# Designing a minibinder against a ComEA family protein

Target, a ComEA family DNA-binding protein from Aliamphritea: MYIWKYLQTVLISFFLIASAFTSAGNHQLDINTASAVQFAEHLNGVGAKKATAIVAYREQLGGFTDLEQLKDVKGIGEGIFAKNRDRIMLSLPAAPASGPEMKPEAESEPAS

Starting binder, 89 residues: HLSAENLSPEEYERAMIAFNRMLFDRFYVIVERLVAEGASEEELERAMERAYEEARKEFPGLSAEDLEESYKLIRKNHRRDFRKLKRAQ

The predicted pose of the binder on its target:
């Protein structure tokens, strides 16, 4: 019963599923959570190579703070960015998302 | 005398990604707070450095060079964001 509460408190996966389920129509891709496959499928002028570069850059930054940071990715300039501006959004951490901060707690801590 | 703890390349990469994500989240909170307080860019830099020093303690298996490189990139990103948010105010 209460292991279900832990799944519930890891709301990110439920939130992603719910938004995919209810946000049909205005299909904006969250650049902070999207996979390389999603980038390649949703963004015009962005194939697998550029999509992988977006994810790699996001991983180096820990996340994007501004949509325009996509233009820092090799092969994505003003033209490709402008084509996709209405197809992307940026979710940021809510100011101390209440409850379990440290969401990526080191449960999979790489330190052994 | 290796600081690496025999992490596989993939384990090392995942740890770096996790470190970078944690730093991003903490810096974002700092930026929001300091923008609201009207703080200076120098105050932002000091706060980010303190947060970086705390964060790297949680990842002792990662090399100091890699952590520092990530820190420089991530702080530059959040400094740009801070300036942008202050201009919008």
């Amino acid at each position: 019963m209460y292991i279900w509460k832990y799944l519930q408190t890891v709301l990110i996966s439920f939130f992603l599923i719910a938004s995919a389920f209810t946000s049909a129509g205005n299909h904006q891709l969250d650049i902070n959570t999207a996979s390389a496959v999603q980038f390649a499928e949703h963004l015009n002028g962005v194939g697998a190579k550029k999509a992988t570069a977006i994810v790699a850059y996001r991983e180096q930054l820990g996340g994007f703070t501004d949509l325009e940071q996509l233009k820092d990715v090799k092969g994505i300039g003003e033209g490709i960015f402008a084509k996709n501006r209405d197809r992307i959004m940026l979710s940021l951490p809510a100011a101390p998302a209440s409850g379990p901060e440290m969401k990526p707690e080191a449960e999979s801590e790489p330190a052994s | 005398h290796l600081s690496a703890e025999n992490l596989s390349p993939e384990e090392y990469e995942r740890a770096m990604i996790a470190f970078n994500r944690m730093l991003f989240d903490r810096f974002y909170v700092i930026v929001e707070r300091l923008v609201a307080e009207g703080a200076s860019e120098e105050e932002l830099e000091r706060a980010m450095e303190r947060a970086y020093e705390e964060a790297r303690k949680e990842f002792p298996g990662l090399s100091a060079e890699d952590l520092e490189e990530s820190y420089k990139l991530i702080r530059k990103n959040h400094r740009r964001d801070f300036r942008k948010l202050k201009r919008a105010q």

The site on the target includes the helical residues Tyr57, Glu59, Gln60, Leu61, Glu68, Gln69 and Asp72, along with the loop residues Gly62, Gly63, Thr65, Asp66 and Leu92. The binder faces this partly acidic surface with its helices 1 and 3. All structures and binding outcomes here come from computation, not measurement.

Each trial mutates the parent, meaning the best binder so far, and is compared with it.

## Helix 1 and the target's glycine loop

What does Asn20Ser/Phe24Lys/Asn77Gln do? Binder Asn20 hydrogen-bonds to the target's backbone at Glu59 and Gln60. Phe24 covers target Gly62 through Thr65 and Pro93, while Asn77 touches target Leu61 and hydrogen-bonds to Thr65 and Gln69.

Prediction: The variant ranks far lower and has no reliable placement on the target. Three contact residues change together, so none can be singled out.

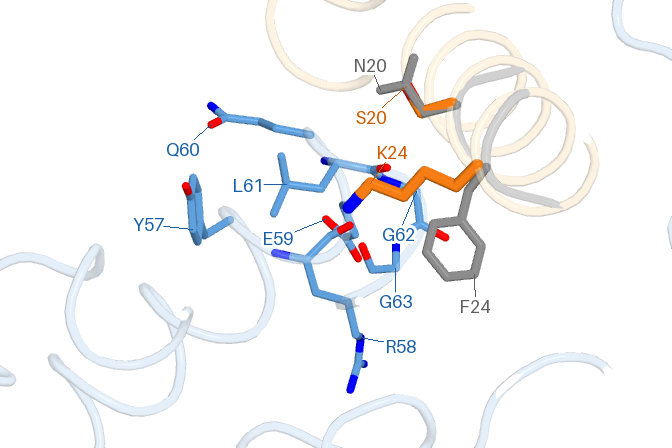
Phe24Lys and Asn20Ser near target Tyr57 through Gly63, with old side chains gray, new ones orange and target residues blue. Here and below, any dashes link polar atoms that lie close in one sampled model; the discussion ignores those that don't recur across predictions.

How does Asp25Ala fare? The helix 1 aspartate only grazes the target's Pro93.

Prediction: Predicted affinity is higher, and this variant becomes the parent. Alanine grazes the same proline, but the binder shifts and its Arg21 meets target Gly62. Removing a negative charge near an acidic site may help, as may alanine's preference for helices.

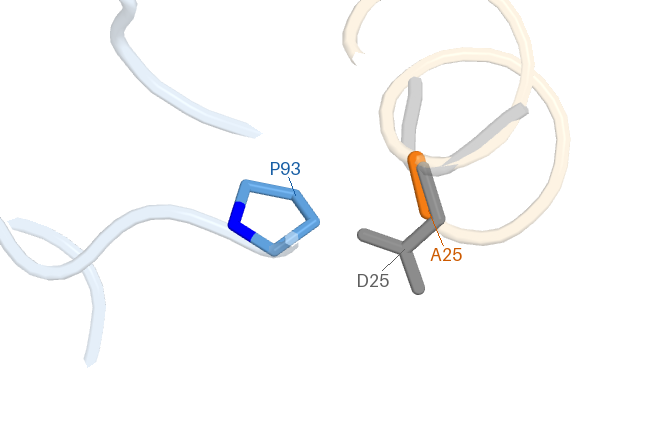
Asp25Ala beside target Pro93.

What follows from Arg21Ala? This helix 1 arginine lies against the target's Gly62.

Prediction: The variant is expected to be a much weaker binder, with no dependable docking. Alanine probably cannot reach the loop, and it gives up a positive charge that suits the acidic site.

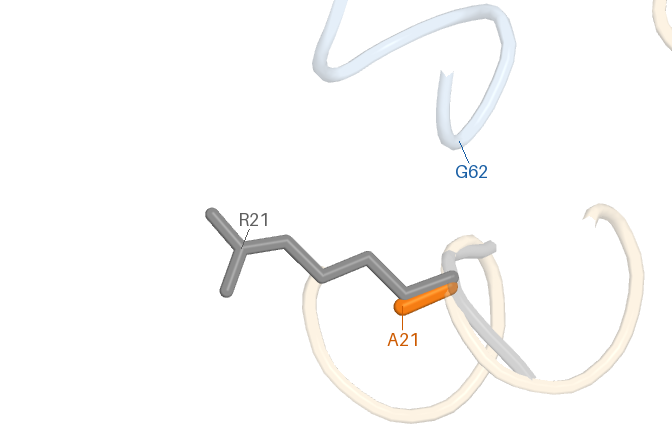
Arg21Ala beside target Gly62.

What about Asn20Leu/Glu37His, both in helix 1? Asn20 hydrogen-bonds to the backbone of target Glu59, while Glu37 has no lasting contact.

Prediction: Predicted binding is far weaker, and the model finds no convincing complex. Leucine cannot form that hydrogen bond, which makes it the likelier cause, though it is not tested alone.

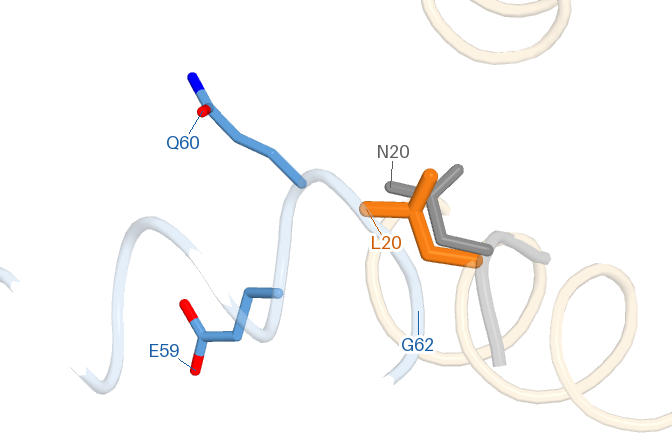
Asn20Leu near target Glu59, Gln60 and Gly62.

## Helix 3 and the flanking positions

How does Asn77Thr compare? The helix 3 asparagine rests against the target's Leu61 and hydrogen-bonds to its Gln69.

Prediction: It ranks lower. Threonine only brushes target Leu61, Thr65 and Gln69, and as the binder moves, its Asp81 leaves target Thr65. The shorter, branched side chain probably cannot reach far enough to keep the hydrogen bond.

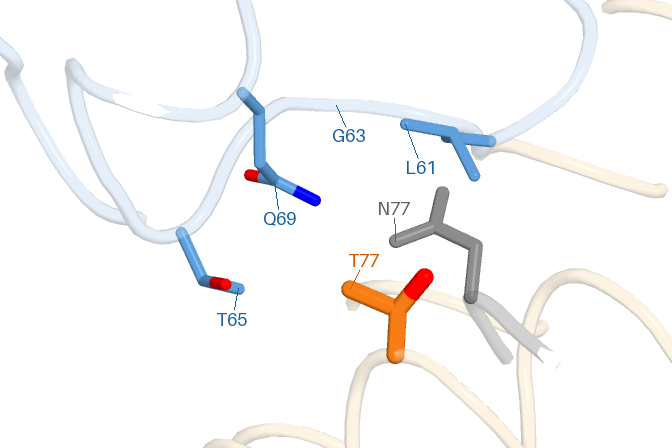
Asn77Thr among target Leu61, Gly63, Thr65 and Gln69.

What happens with Glu37Ile/Arg80Tyr? Glu37 makes no regular contact. Arg80, in helix 3, skims target Gln69 in this parent and forms a salt bridge with target Asp72 in the starting design.

Prediction: The variant is far inferior by the score, and its position on the target is uncertain. Losing a positive charge near Asp72 is a plausible cause, but a role for position 37 cannot be excluded.

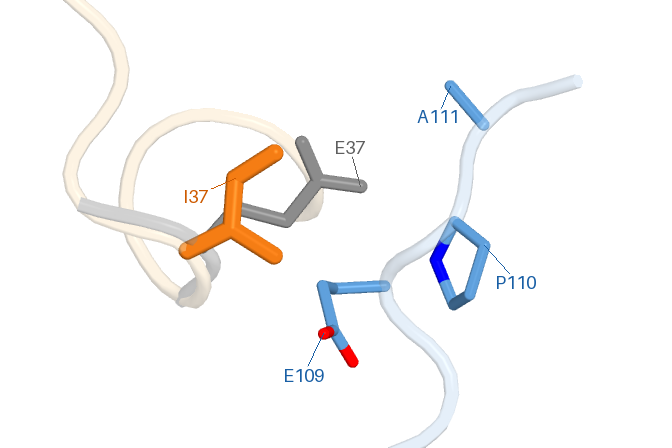
Glu37Ile with target Glu109, Pro110 and Ala111.

Where does Arg21His/Glu32Tyr/Leu73Met rank? Arg21 touches target Gly62, Glu32 has no stable partner, and Leu73 in helix 3 sits against target Gln60 and Leu61.

Prediction: It ranks much lower. The binder shifts, yet His21 and Met73 keep the old contacts and Tyr32 reaches target Ala95 and Pro96. The contacts do not explain the drop, although binder position 21 again loses its charge.

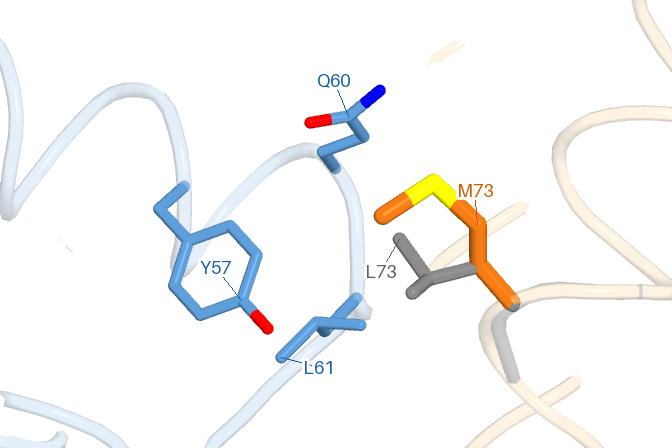
Leu73Met beside target Tyr57, Gln60 and Leu61.

What is the effect of Asn20Tyr/Phe24Leu/Asp81Asn? Asn20 bonds to the target's Glu59 backbone, Phe24 spans its glycine loop and Pro93, and Asp81 touches its Thr65.

Prediction: Predicted affinity is far lower, with no trustworthy binding arrangement. Tyrosine may be too bulky for a position so near the target's backbone, but the three mutations cannot be separated.

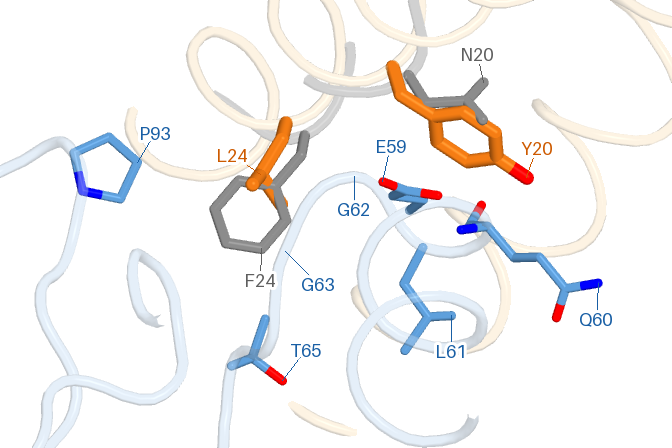
Phe24Leu and Asn20Tyr near target Glu59 through Gly63, Thr65 and Pro93.

What comes of Ser3Tyr/His78Gln/Asp81Leu? Ser3 lies in a loop with no regular target contact, while His78 and Asp81 in helix 3 both meet target Thr65.

Prediction: The variant is expected to be a stronger binder, and all three mutations carry forward. Leu81 stays against target Thr65, Gln78 only grazes it, and Tyr3 remains unengaged. The binder shifts so that Phe24 gains target Leu92, while Arg21 leaves target Gly62 and Asn77 leaves target Leu61. Removing an acid near the target's Asp66 may help, though no mutation is isolated.

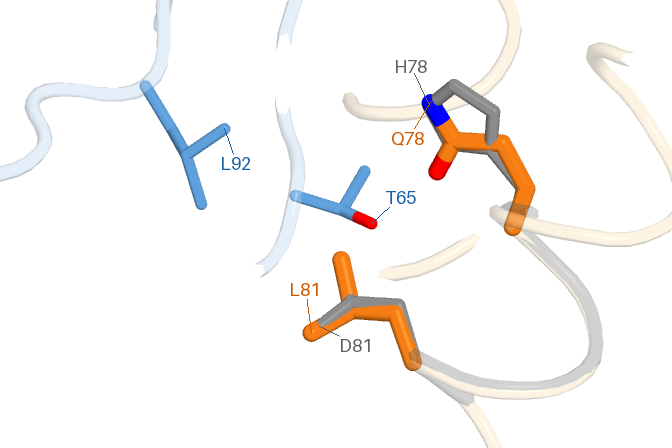
Asp81Leu and His78Gln with target Thr65 and Leu92.

## The middle of helix 1

What does Met22Phe change? The methionine has no persistent contact with the target.

Prediction: It ranks about level, and the parent stays. The binder moves, but phenylalanine finds no steady partner either, so the extra aromatic surface seems to go unused.

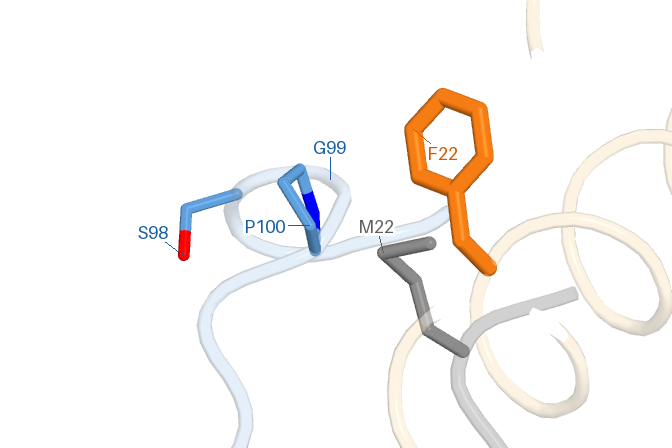
Met22Phe with target Ser98, Gly99 and Pro100.

How does Arg26Phe/Tyr28Met/Leu81Thr do? Arg26 has no regular contact, Tyr28 leans on target Leu92 and Pro93, and Leu81 meets target Thr65.

Prediction: Predicted binding is much weaker, and no clear complex emerges. The variant gives up an aromatic contact, some nonpolar bulk and a positive charge, any of which could matter.

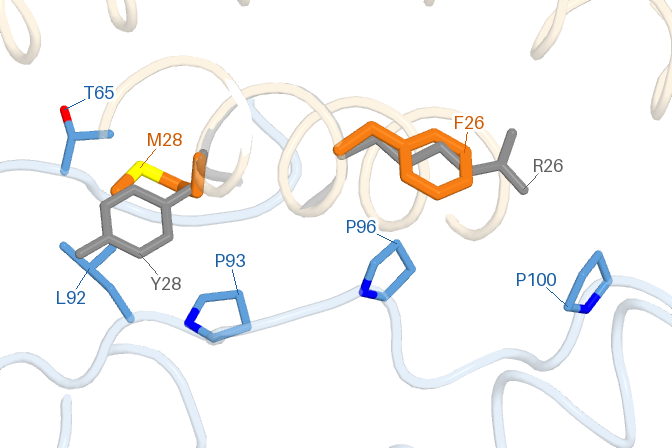
Tyr28Met and Arg26Phe with target Thr65, Leu92, Pro93, Pro96 and Pro100.

What results from Glu13Lys/Phe24Asn? Glu13 has no steady contact here, though it lies near target Glu59 in the starting design. Phe24 covers target Gly62 through Thr65, Leu92 and Pro93.

Prediction: The pair is superior by the score and becomes the parent. Asn24 touches target Leu61 and Gly62 and hydrogen-bonds to the backbone of Gly62 and Gly63, while Lys13 brushes target Glu59. As the binder resettles, Arg21 regains target Gly62, Leu73 gains target Tyr57, and Tyr28 trades target Pro93 for Thr65, from which Leu81 eases away.

Glycines leave their backbone exposed, which probably suits a small amide. The charge reversal near target Glu59 may also contribute.

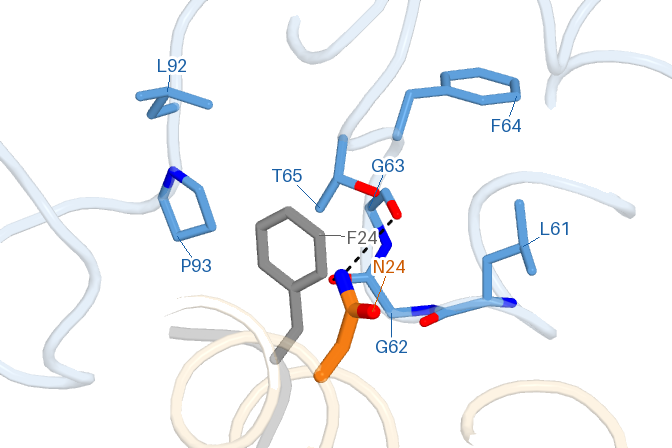
Phe24Asn beside target Leu61 through Thr65, Leu92 and Pro93.

And Tyr28Ile/Ile74Tyr? Tyr28 now touches target Thr65 and Leu92, and Ile74 in helix 3 lies against target Leu61.

Prediction: The variant ranks far lower and cannot be placed with confidence. Isoleucine may fall short at position 28, or tyrosine may crowd the target's Leu61.

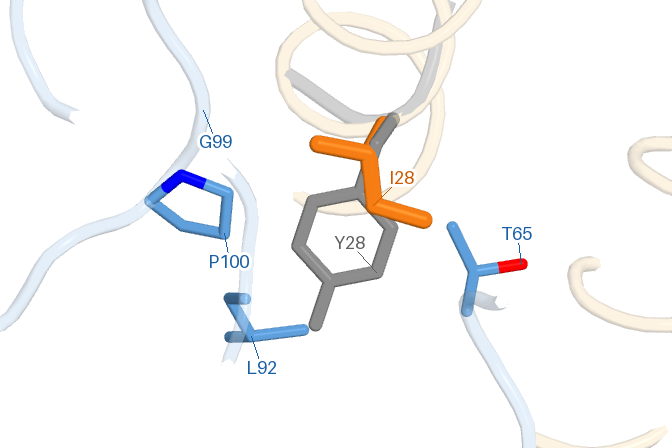
Tyr28Ile with target Thr65, Leu92, Gly99 and Pro100.

## Around the target's Glu59, Leu61 and Thr65

How does Ile17Arg/Leu81Phe/Lys84Leu compare? Ile17 in helix 1 rests against target Glu59. In helix 3, Leu81 skims target Thr65 and Asp66, and Lys84 forms a salt bridge with that aspartate.

Prediction: Predicted affinity is much lower. Arg17 touches target Glu59 without forming a salt bridge, Phe81 grazes target Thr65, and Leu84 only brushes target Asp66. The lost salt bridge is a likely cost, even though the shifted binder gains a hydrogen bond from Asn77 to target Tyr57.

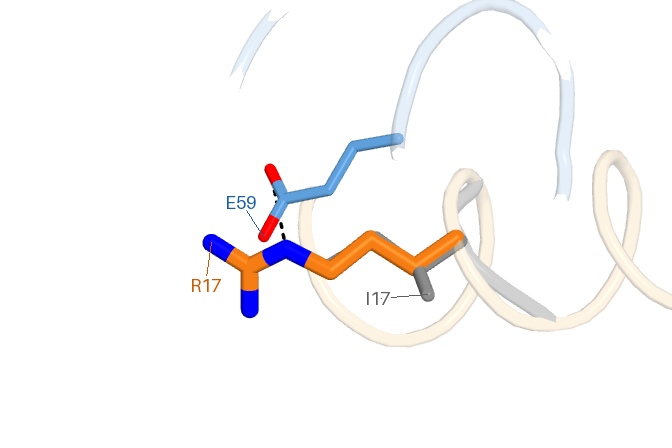
Ile17Arg beside target Glu59.

What does Ile74Pro do? The isoleucine makes a nonpolar contact with the target's Leu61.

Prediction: The variant is expected to be a far weaker binder. Proline makes only glancing contact with target Gln60 and Leu61, and binder Asn77 loses its hydrogen bond to target Gln69. Proline lacks a backbone NH, so it probably distorts helix 3 as well as thinning the contact.

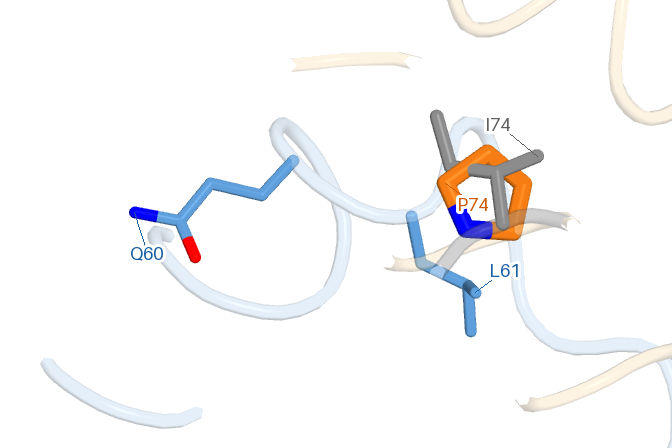
Ile74Pro beside target Gln60 and Leu61.

What about Ile17Leu/Tyr28Arg/Leu73Gln? Ile17 meets target Glu59, Tyr28 meets target Thr65 and Leu92, and Leu73 nestles against target Tyr57, Gln60 and Leu61.

Prediction: It is far inferior by the score. In the shifted complex, Leu17 keeps target Glu59, Arg28 moves to target Pro93, and Gln73 hardly reaches the leucine's partners. Placing polar side chains at two largely nonpolar contacts is the probable cost.

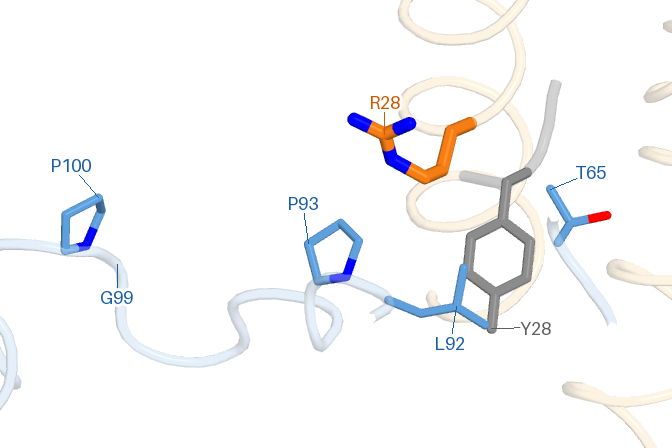
Tyr28Arg with target Thr65, Leu92, Pro93, Gly99 and Pro100.

How does Tyr28Gln/Leu73Val fare? Tyr28 bridges target Thr65 and Leu92, and Leu73 covers target Tyr57, Gln60 and Leu61.

Prediction: Predicted binding is far weaker. The binder moves and its Asn77 gains a hydrogen bond to target Tyr57, but Gln28 loses target Leu92 and Val73 loses target Leu61. Both smaller side chains give up a leucine contact, which suggests that reach matters here.

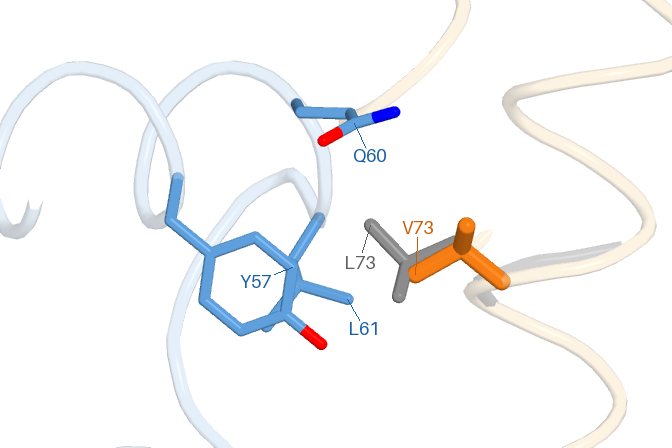
Leu73Val beside target Tyr57, Gln60 and Leu61.

## Helix 1 beside Glu59 and the glycine loop

What happens with Lys13Arg/Asn24His? Lys13 grazes target Glu59. Asn24 touches target Leu61 and hydrogen-bonds to the backbone of Gly62 and Gly63.

Prediction: The variant ranks much lower. Arg13 has no steady contact. His24 keeps the bond to target Gly63 and reaches Thr65, but loses Leu61 and the bond to Gly62. The binder shifts, bringing Tyr28 onto target Pro93 and Leu81 onto target Thr65. The ring may fit the loop less well than the amide does, though it is not tested alone.

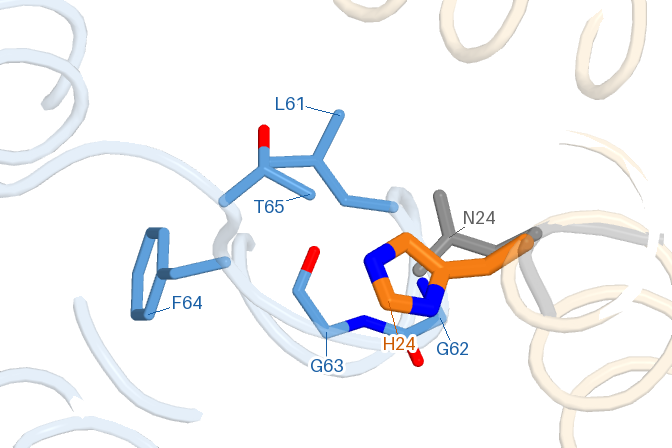
Asn24His beside target Leu61 through Thr65.

What is the effect of Ala25Gly? The alanine has no lasting target contact in this parent.

Prediction: Predicted affinity is about the same, so the parent stays. The binder shifts, and glycine makes no steady contact either. This suggests that the earlier gain at position 25 owes more to removing aspartate than to adding alanine.

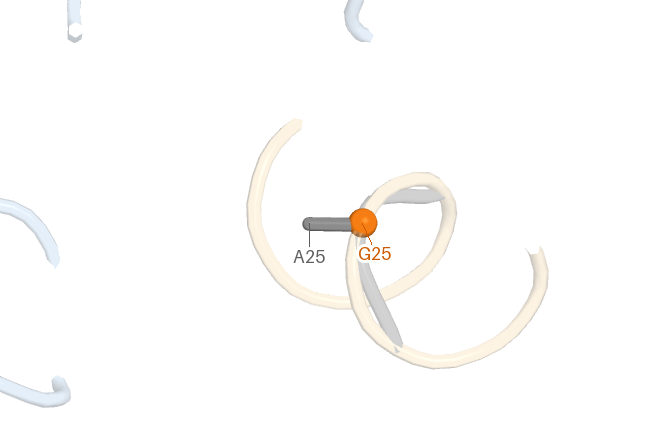
Ala25Gly, with no target residue close enough to be drawn.

## The whole interface

The best design carries Ser3Tyr/Glu13Lys/Phe24Asn/Asp25Ala/His78Gln/Asp81Leu. It ranks far higher than the starting binder, and its interface is predicted with confidence.

Final binder: HLYAENLSPEEYKRAMIAFNRMLNARFYVIVERLVAEGASEEELERAMERAYEEARKEFPGLSAEDLEESYKLIRKNQRRLFRKLKRAQ

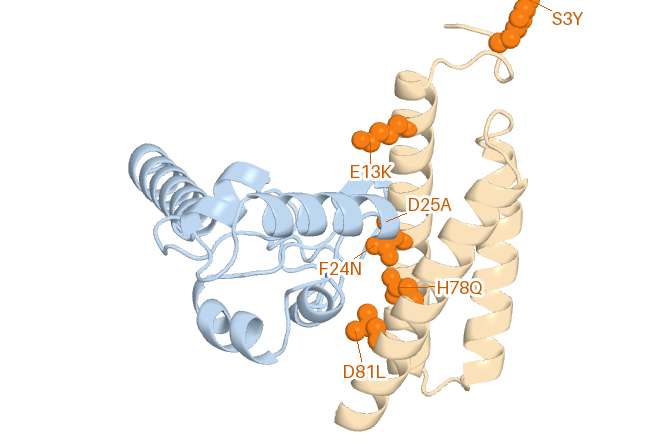
The whole final complex, with the target pale blue, the binder pale orange and side chains that differ from the start as orange spheres.

The predictions favor small amides where the target offers hydrogen bonds. Binder Asn20 meets the target's backbone at Glu59 and Gln60, Asn24 meets it at Gly62 and Gly63, and Asn77 bonds to target Gln69. Only position 77 is tested alone.

They also favor nonpolar side chains with enough reach: binder Leu73 and Ile74 around target Leu61, and Tyr28 across target Thr65 and Leu92. Binder Ile17 rests against target Glu59. The evidence for positions 17, 28 and 73 comes only from combined mutations.

Positive charge appears to suit the site, with binder Arg21 against target Gly62, Arg80 paired with target Asp72, and Lys84 paired with target Asp66. The predictions argue against removing these charges, against proline at binder position 74, and against aspartate at position 25. Less certainly, they also argue against acids at binder positions 13 and 81.